Q: The target is a MerR family transcriptional regulator from Neisseriaceae.

Target sequence: MMNISQAAAESGLSSKQIRDYEKHGLIASAARSEAGYRRYGQADLARLRFIRHAREVGFSLPQIGQLLSLQHNPQ

Starting antibody Fv, numbered sequentially along each chain: VH: EVQLLESGGGVVQPGGSLRLSCAASGFTFSEFSMNWVRQAPGRGLEWVSAIIDDGSRIYYADSVKGRFTISRDNSKNTLYLQMNSLRAEDTAVYYCAKGPFGGFVLYLIEILYYWGQGTLVTVSS VL: DIVMTQSPLSLPVTPGEPASISCRSSQSLQKSKNINLLDWYLQKPGQSPQLLIYLVSKRFSGVPDRFSGSGSGTDFTLKISRVEAEDVGVYYCMQGTQPPYTFGQGTRLEIK

A: Every structure and outcome here comes from computation, and none reflects a measured affinity.

Q: The first step is heavy-chain E31D/Y107V. Glu31 in CDR-H1 grazes the target's His53, while Tyr107 in CDR-H3 rests against its Phe50, Leu67, Leu70 and Gln71. What happens?

A: Computed binding holds level, so the starting design remains the parent sequence. Asp31 makes no steady contact, and Val107 reaches only Leu70 and Gln71. Position 107 apparently can do without a large ring.

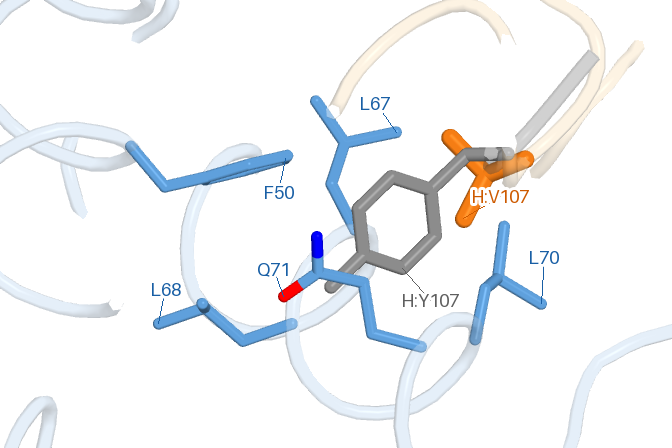
Heavy-chain Y107V near target Phe50, Leu67, Leu70 and Gln71, with the old side chain gray, the new one orange and the target blue. In every panel, a dashed line is a polar contact in that particular model; the text follows the consensus of the predictions, so the two can differ.

Q: What about light-chain I35Y/Q98T? Ile35 in CDR-L1 sits against target Phe59, Gln63 and Leu67, and Gln98 has no lasting contact.

A: The modelled interaction gets weaker, and the pair is dropped. No reliable pose emerges. Tyrosine may be too bulky for the isoleucine's place, though Q98T could also contribute.

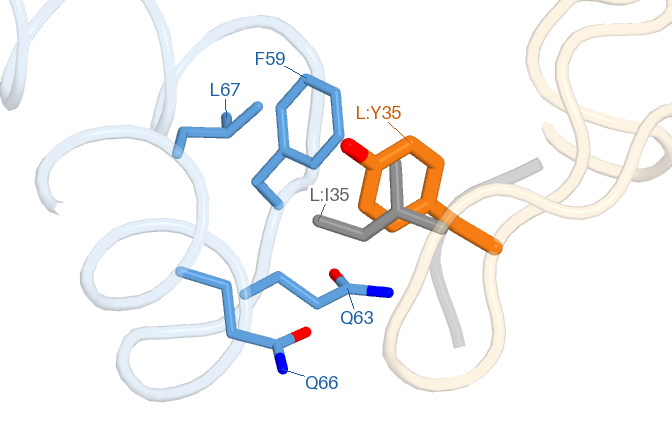
Light-chain I35Y beside target Phe59, Gln63, Gln66 and Leu67.

Q: Next is heavy-chain F104I/Y113K with light-chain K31R/Y54W. Phe104 contacts target Phe50, His53, Ala54, Val57 and Phe59, and Tyr113 brushes Val57. Lys31 touches Leu70, while framework Tyr54 lies against Val57 and hydrogen-bonds to its backbone.

A: This underperforms badly in silico and is discarded. The complex cannot be placed with confidence, so contacts offer no explanation.

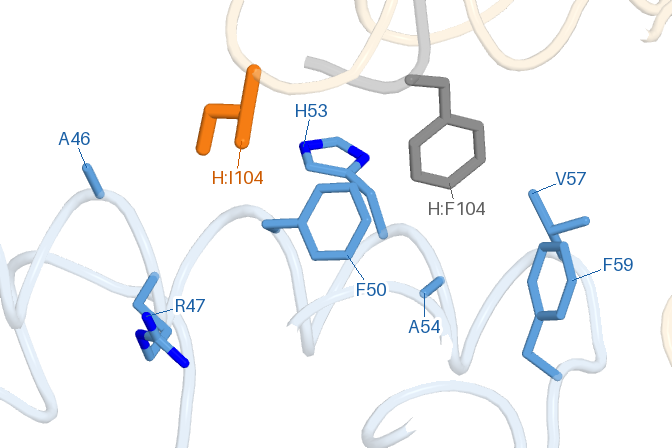
Heavy-chain F104I laid onto the parent's pose, near target Phe50, His53, Ala54, Val57 and Phe59.

Q: And heavy-chain F101Y/F104L/Y107L with light-chain N34D? Phe101 leans on target Arg49, Phe50 and His53, Phe104 and Tyr107 flank Phe50, and Asn34 makes a backbone hydrogen bond to Gln63.

A: Computed binding goes up, and this becomes the parent sequence. Tyr101 keeps Phe50 and His53, Leu104 touches Phe50 and Ala54, Leu107 retains all the tyrosine's partners, and Asp34 preserves the backbone bond. Leucines may fit this nonpolar helical surface more comfortably than rings, but no single substitution can take the credit.

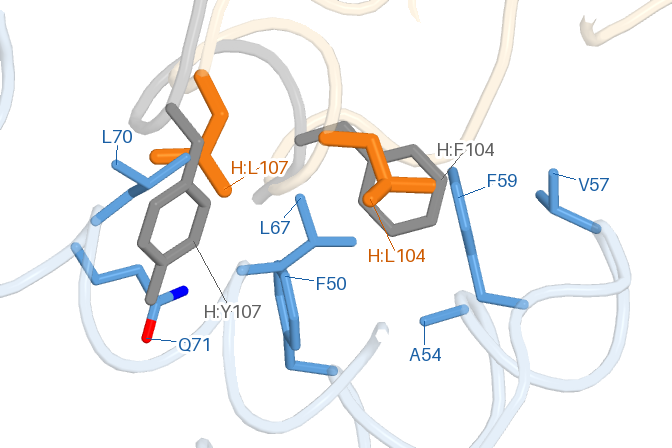
Heavy-chain Y107L/F104L against target Phe50, Ala54, Leu67, Leu70 and Gln71.

Q: How does heavy-chain Y101L with light-chain K33R/D34E/I35V fare? Tyr101 meets target Phe50 and His53. Lys33 and Asp34 form backbone hydrogen bonds with Gln66 and Gln63, and Ile35 covers Phe59, Gln63 and Leu67.

A: The modelled interaction gets much weaker, so the parent stays. There is no dependable pose. Removing the ring at 101 while shortening 35 may strip too much packing.

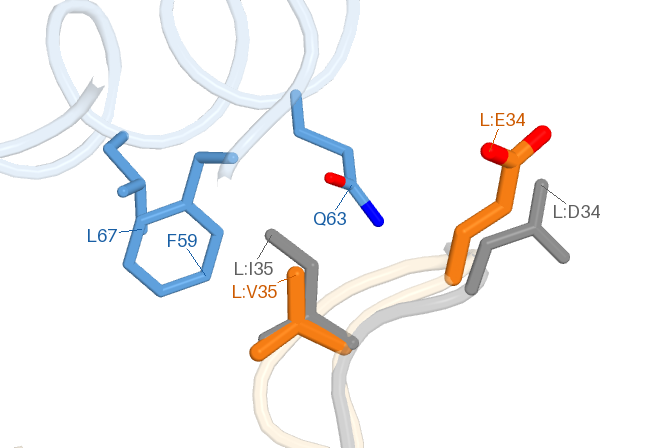
Light-chain I35V/D34E laid onto the parent's pose, beside target Phe59, Gln63 and Leu67.

Q: Consider heavy-chain Y101F/L107S with light-chain L55I/K58W. Tyr101 and Leu107 share target Phe50, with Leu107 also reaching Leu67, Leu70 and Gln71. In CDR-L2, Leu55 touches Phe59, and Lys58 hydrogen-bonds to the backbone of Gly58.

A: Computed binding goes down sharply, and none is kept. The pose is uncertain. Phenylalanine at 101 served in the starting design, so likelier causes include a small polar serine facing leucines, or tryptophan displacing the lysine's bond.

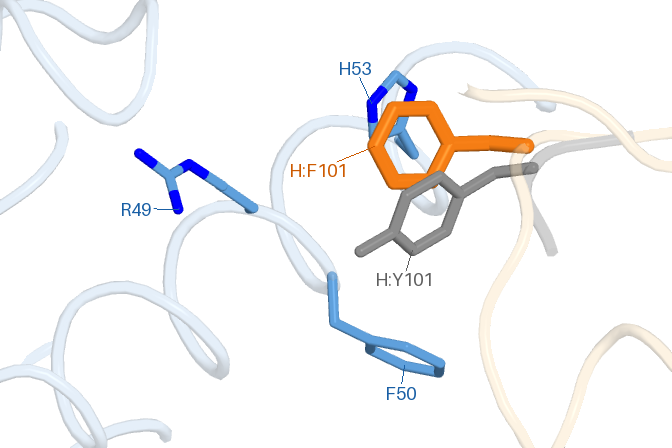
Heavy-chain Y101F laid onto the parent's pose, near target Arg49, Phe50 and His53.

Q: What of heavy-chain L104M with light-chain I35L? Leu104 contacts target Phe50 and Ala54, and Ile35 contacts Phe59, Gln63 and Leu67.

A: The pair underperforms by a wide margin in silico and is set aside. Met104 adds Phe59 and heavy-chain Tyr113 settles against Val57, but Leu35 loses Phe59, and light-chain Asp34 loses its bond to Gln63. Side-chain shape seems to matter here, since both substitutions stay hydrophobic.

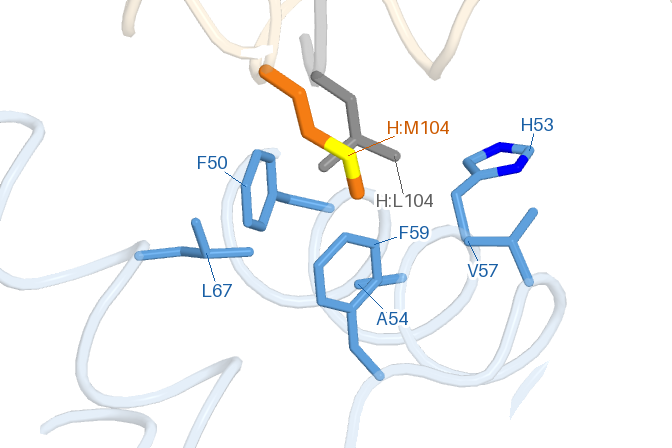
Heavy-chain L104M among target Phe50, His53, Ala54, Val57 and Phe59.

Q: Then comes heavy-chain G103L/L107R/Y113D with light-chain Y54K. Gly103 skims target Phe50, Leu107 spans Phe50, Leu67, Leu70 and Gln71, Tyr113 grazes Val57, and Tyr54 bonds to Val57's backbone.

A: The modelled interaction is about unchanged, and the parent stands. Leu103 and Arg107 both meet Phe50, and the arginine hydrogen-bonds to His72 and the Leu67 backbone. Lys54 keeps the Val57 bond, Asp113 makes no steady contact, and light-chain Lys58 loses its bond to Gly58. Gains and losses plausibly cancel.

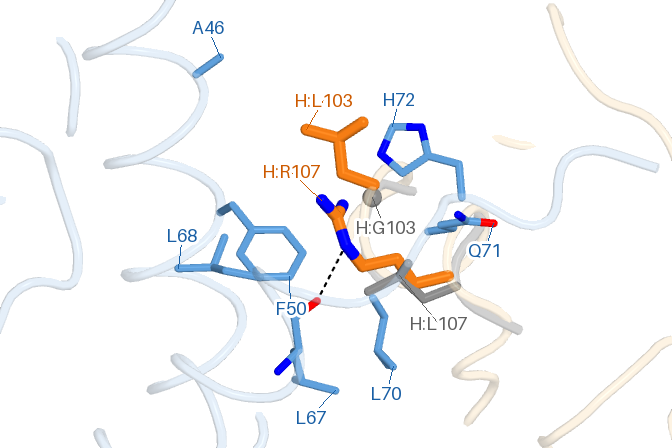
Heavy-chain L107R/G103L near target Phe50, Leu67, Leu70, Gln71 and His72.

Q: What follows from heavy-chain I109T/Y113N with light-chain D34Y/Y54R? Ile109 rests on target Phe59 and Leu67, and Asp34 bonds to Gln63. Tyr113 is marginally in touch with Val57, which Tyr54 both contacts and bonds to.

A: Computed binding goes down, so these are left behind. Tyr34 and Arg54 preserve their predecessors' contacts, but Thr109 and Asn113 have no steady partner, and light-chain Lys33 loses its bond to Gln66. Lost hydrophobic packing at 109 is a likely cost.

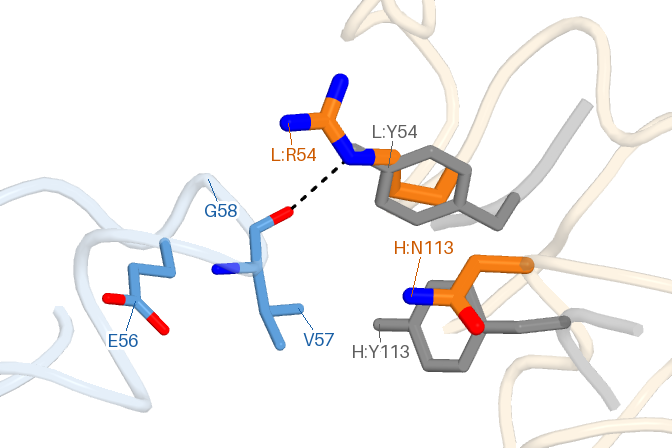
Light-chain Y54R and heavy-chain Y113N beside target Glu56, Val57 and Gly58.

Q: And heavy-chain Y101N/G103N/I109T with light-chain S32P? Tyr101 lies on target Phe50 and His53, Gly103 just reaches Phe50, Ile109 meets Phe59 and Leu67, and Ser32 hydrogen-bonds to Gln66.

A: A much weaker modelled interaction rules this set out. No trustworthy pose is found. Polar side chains probably suit the nonpolar patch poorly, and proline cannot supply serine's hydroxyl.

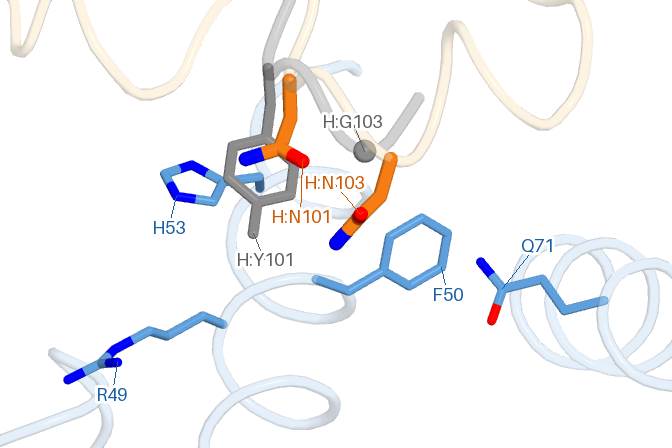
Heavy-chain Y101N/G103N near target Arg49, Phe50, His53 and Gln71.

Q: Take heavy-chain Y101N with light-chain D34N/I35R/Y54G. Tyr101 contacts target Phe50 and His53, Asp34 bonds to Gln63, Ile35 touches Phe59, Gln63 and Leu67, and Tyr54 holds Val57.

A: It underperforms heavily in silico, leaving the parent in place. With no credible pose, the cause is a guess: two rings disappear, and a charge arrives where isoleucine faced nonpolar residues.

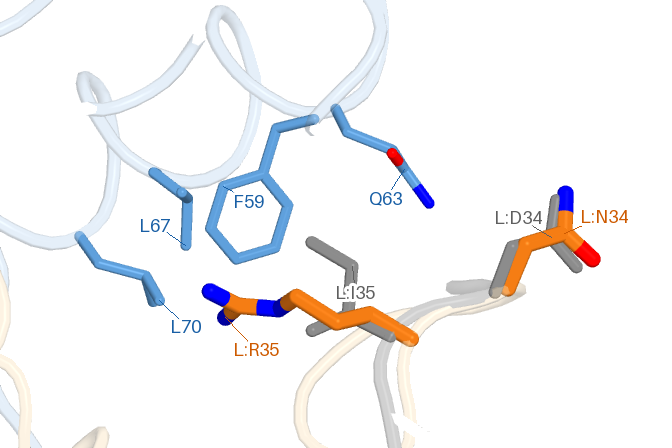
Light-chain I35R/D34N laid onto the parent's pose, near target Phe59, Gln63 and Leu67.

Q: What about heavy-chain G103P/L108G/E110N with light-chain L37V? Gly103 has slight contact with target Phe50, and the other three have no steady contact.

A: This outperforms the parent in silico and replaces it. Pro103 packs against Phe50, while the other three still lack partners. Elsewhere, heavy-chain Glu31 gains a salt bridge to Arg52 and contact with His53. A reshaped CDR-H3 may seat the antibody better, although the contacts cannot show which substitution is responsible.

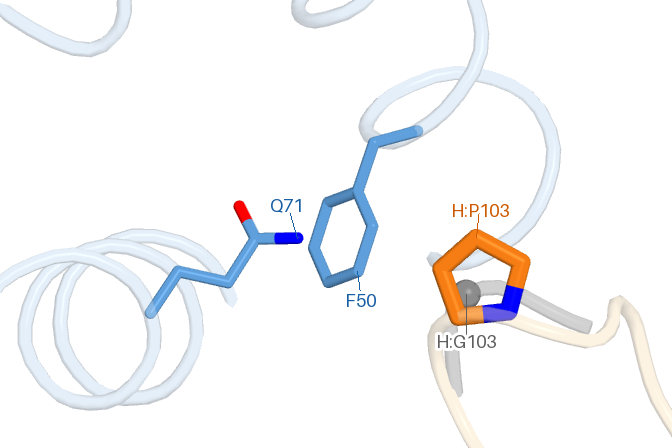
Heavy-chain G103P beside target Phe50 and Gln71.

Q: The next step is heavy-chain F32N/Y101Q/L107F/I109W. Phe32 and Tyr101 touch target His53, Tyr101 also touches Phe50, Leu107 spans Phe50, Leu67, Leu70 and Gln71, and Ile109 meets Phe59 and Leu67.

A: Computed binding goes far down, and the set is rejected. Asn32 loses contact, and Gln101 hydrogen-bonds to His53 but leaves Phe50. Phe107 keeps the same partners, while Trp109 trades Phe59 for Leu70. The salt bridge from heavy-chain Glu31 to Arg52 also goes. One new hydrogen bond seemingly cannot offset these losses.

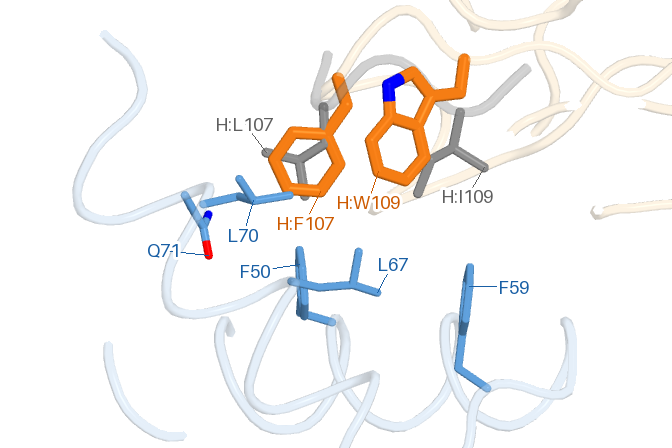
Heavy-chain L107F/I109W against target Phe50, Phe59, Leu67, Leu70 and Gln71.

Q: How about light-chain D34S/Y54R? Asp34 now only skirts target Gln63 and Gln66, and Tyr54 lies on Val57 and bonds to its backbone.

A: It roughly ties in silico, so the parent continues. Ser34 hydrogen-bonds to Gln63 and Arg54 keeps the Val57 bond, but packing on Val57 is lost, as is light-chain Lys33's bond to Gln66. This looks like an even exchange.

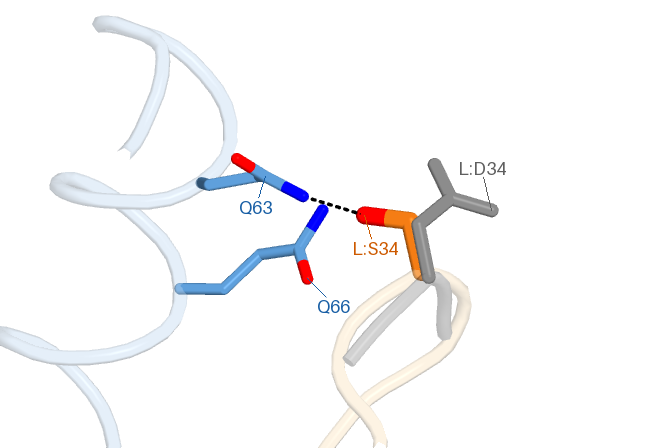
Light-chain D34S beside target Gln63 and Gln66.

Q: And heavy-chain F32Y with light-chain K31L? Phe32 rests against target His53, and Lys31 against Leu70.

A: The modelled interaction gets stronger, making this the new parent sequence. Tyr32 keeps His53 and adds a hydrogen bond to Glu56, Leu31 stays on Leu70, and light-chain Asp34 bonds to Gln63. A hydroxyl suits the carboxylate and leucine suits a nonpolar neighbour, so either substitution could contribute.

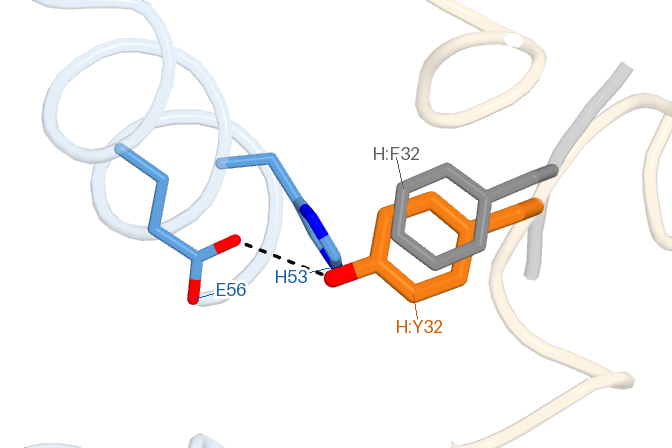
Heavy-chain F32Y next to target His53 and Glu56.

Q: What does light-chain S32F/L55I do? Ser32 hydrogen-bonds to target Gln66, and Leu55 touches Phe59.

A: Computed binding hardly moves, and neither is adopted. Phe32 lies across Gln66, Leu67 and Leu70, and Ile55 retains Phe59. The added packing may compensate for the missing hydrogen bond.

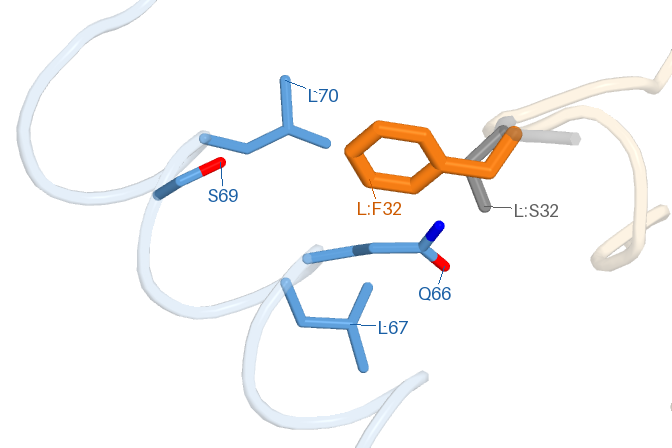
Light-chain S32F near target Gln66, Leu67, Ser69 and Leu70.

Q: What about heavy-chain Y32S/Y101F? Tyr32 contacts target His53 and bonds to Glu56, while Tyr101 covers Arg49, Phe50 and His53.

A: The modelled interaction stays much the same, as does the parent. Phe101 keeps the same partners, so the hydroxyl there looks dispensable. Ser32 loses contact, but heavy-chain Glu31 gains a hydrogen bond to His53, perhaps making up the difference.

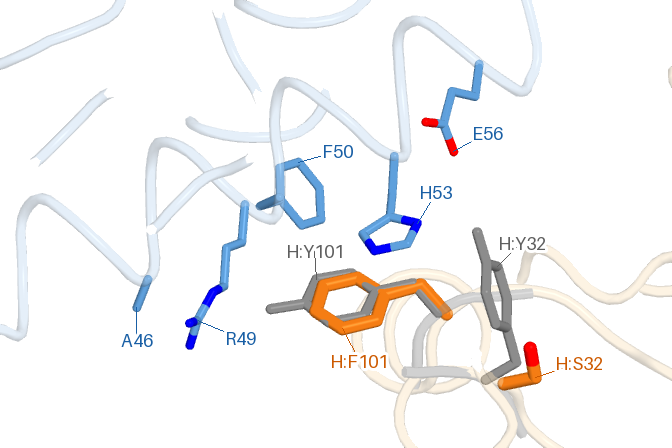
Heavy-chain Y101F/Y32S near target Arg49, Phe50, His53 and Glu56.

Q: And heavy-chain E31S/Y32R/I109P with light-chain L55M? Glu31 forms a salt bridge with target Arg52, Tyr32 engages His53 and Glu56, Ile109 meets Phe59 and Leu67, and Leu55 touches Phe59.

A: Computed binding goes down steeply, and the parent is retained. No convincing pose results. Serine cannot form the salt bridge and proline may distort CDR-H3, but the effects cannot be separated.

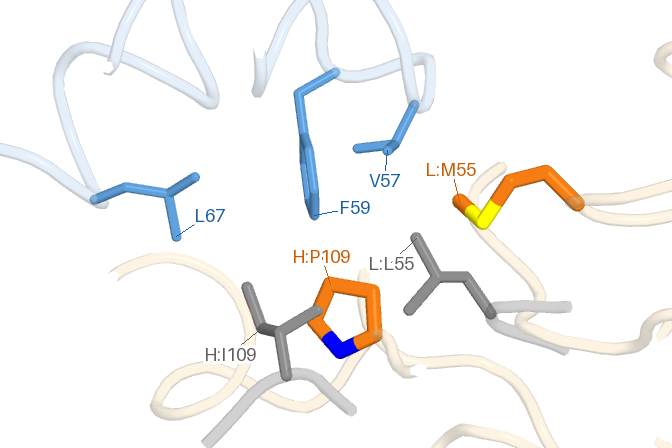
Heavy-chain I109P and light-chain L55M near target Val57, Phe59 and Leu67.

Q: Which design comes out best overall?

A: The one carrying heavy-chain F32Y/F101Y/G103P/F104L/Y107L/L108G/E110N and light-chain K31L/N34D/L37V. It far outperforms the starting design in silico, with a confidently predicted interface.

Final sequence: VH: EVQLLESGGGVVQPGGSLRLSCAASGFTFSEYSMNWVRQAPGRGLEWVSAIIDDGSRIYYADSVKGRFTISRDNSKNTLYLQMNSLRAEDTAVYYCAKGPYGPLVLLGINILYYWGQGTLVTVSS VL: DIVMTQSPLSLPVTPGEPASISCRSSQSLQLSKDINVLDWYLQKPGQSPQLLIYLVSKRFSGVPDRFSGSGSGTDFTLKISRVEAEDVGVYYCMQGTQPPYTFGQGTRLEIK

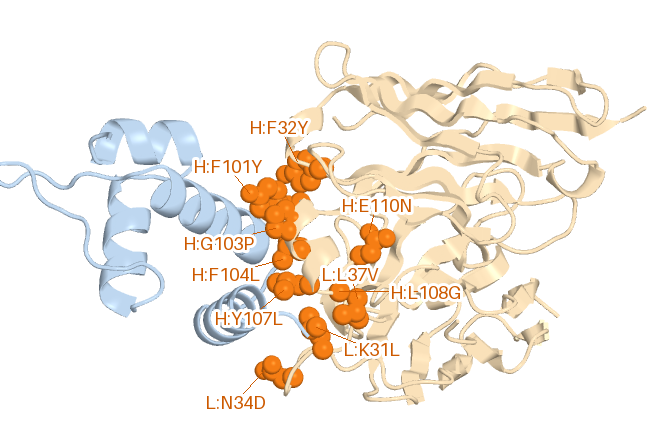
The final complex, with the target pale blue, the binder pale orange and side chains that differ from the start as orange spheres.

Q: What does this target want from a binder?

A: The predictions favor well-fitted nonpolar cover over the target's Phe50, Phe59, Leu67 and Leu70. On the heavy chain, that means an aromatic ring at 101 against Phe50 and His53, leucine at 104 and isoleucine at 109, with Pro103 alongside. Position 107 carries leucine but accepts valine or arginine in some combinations. On the light chain, it means Ile35, leucine or isoleucine at 55, and Leu31 against Leu70.

Polar partners ring this core. Heavy-chain Glu31 and Tyr32 meet the target's Arg52 and Glu56. Light-chain Ser32 and Asp34 meet Gln66 and Gln63, while Tyr54 and Lys58 bond to the backbone of Val57 and Gly58. Several of these can be exchanged with little predicted cost.

The predictions discourage removing the ring at heavy-chain 101 or replacing heavy-chain Ile109 or light-chain Ile35, even with another hydrophobic residue. Every such variant underperforms in silico, though always alongside other substitutions, so these are patterns rather than isolated effects.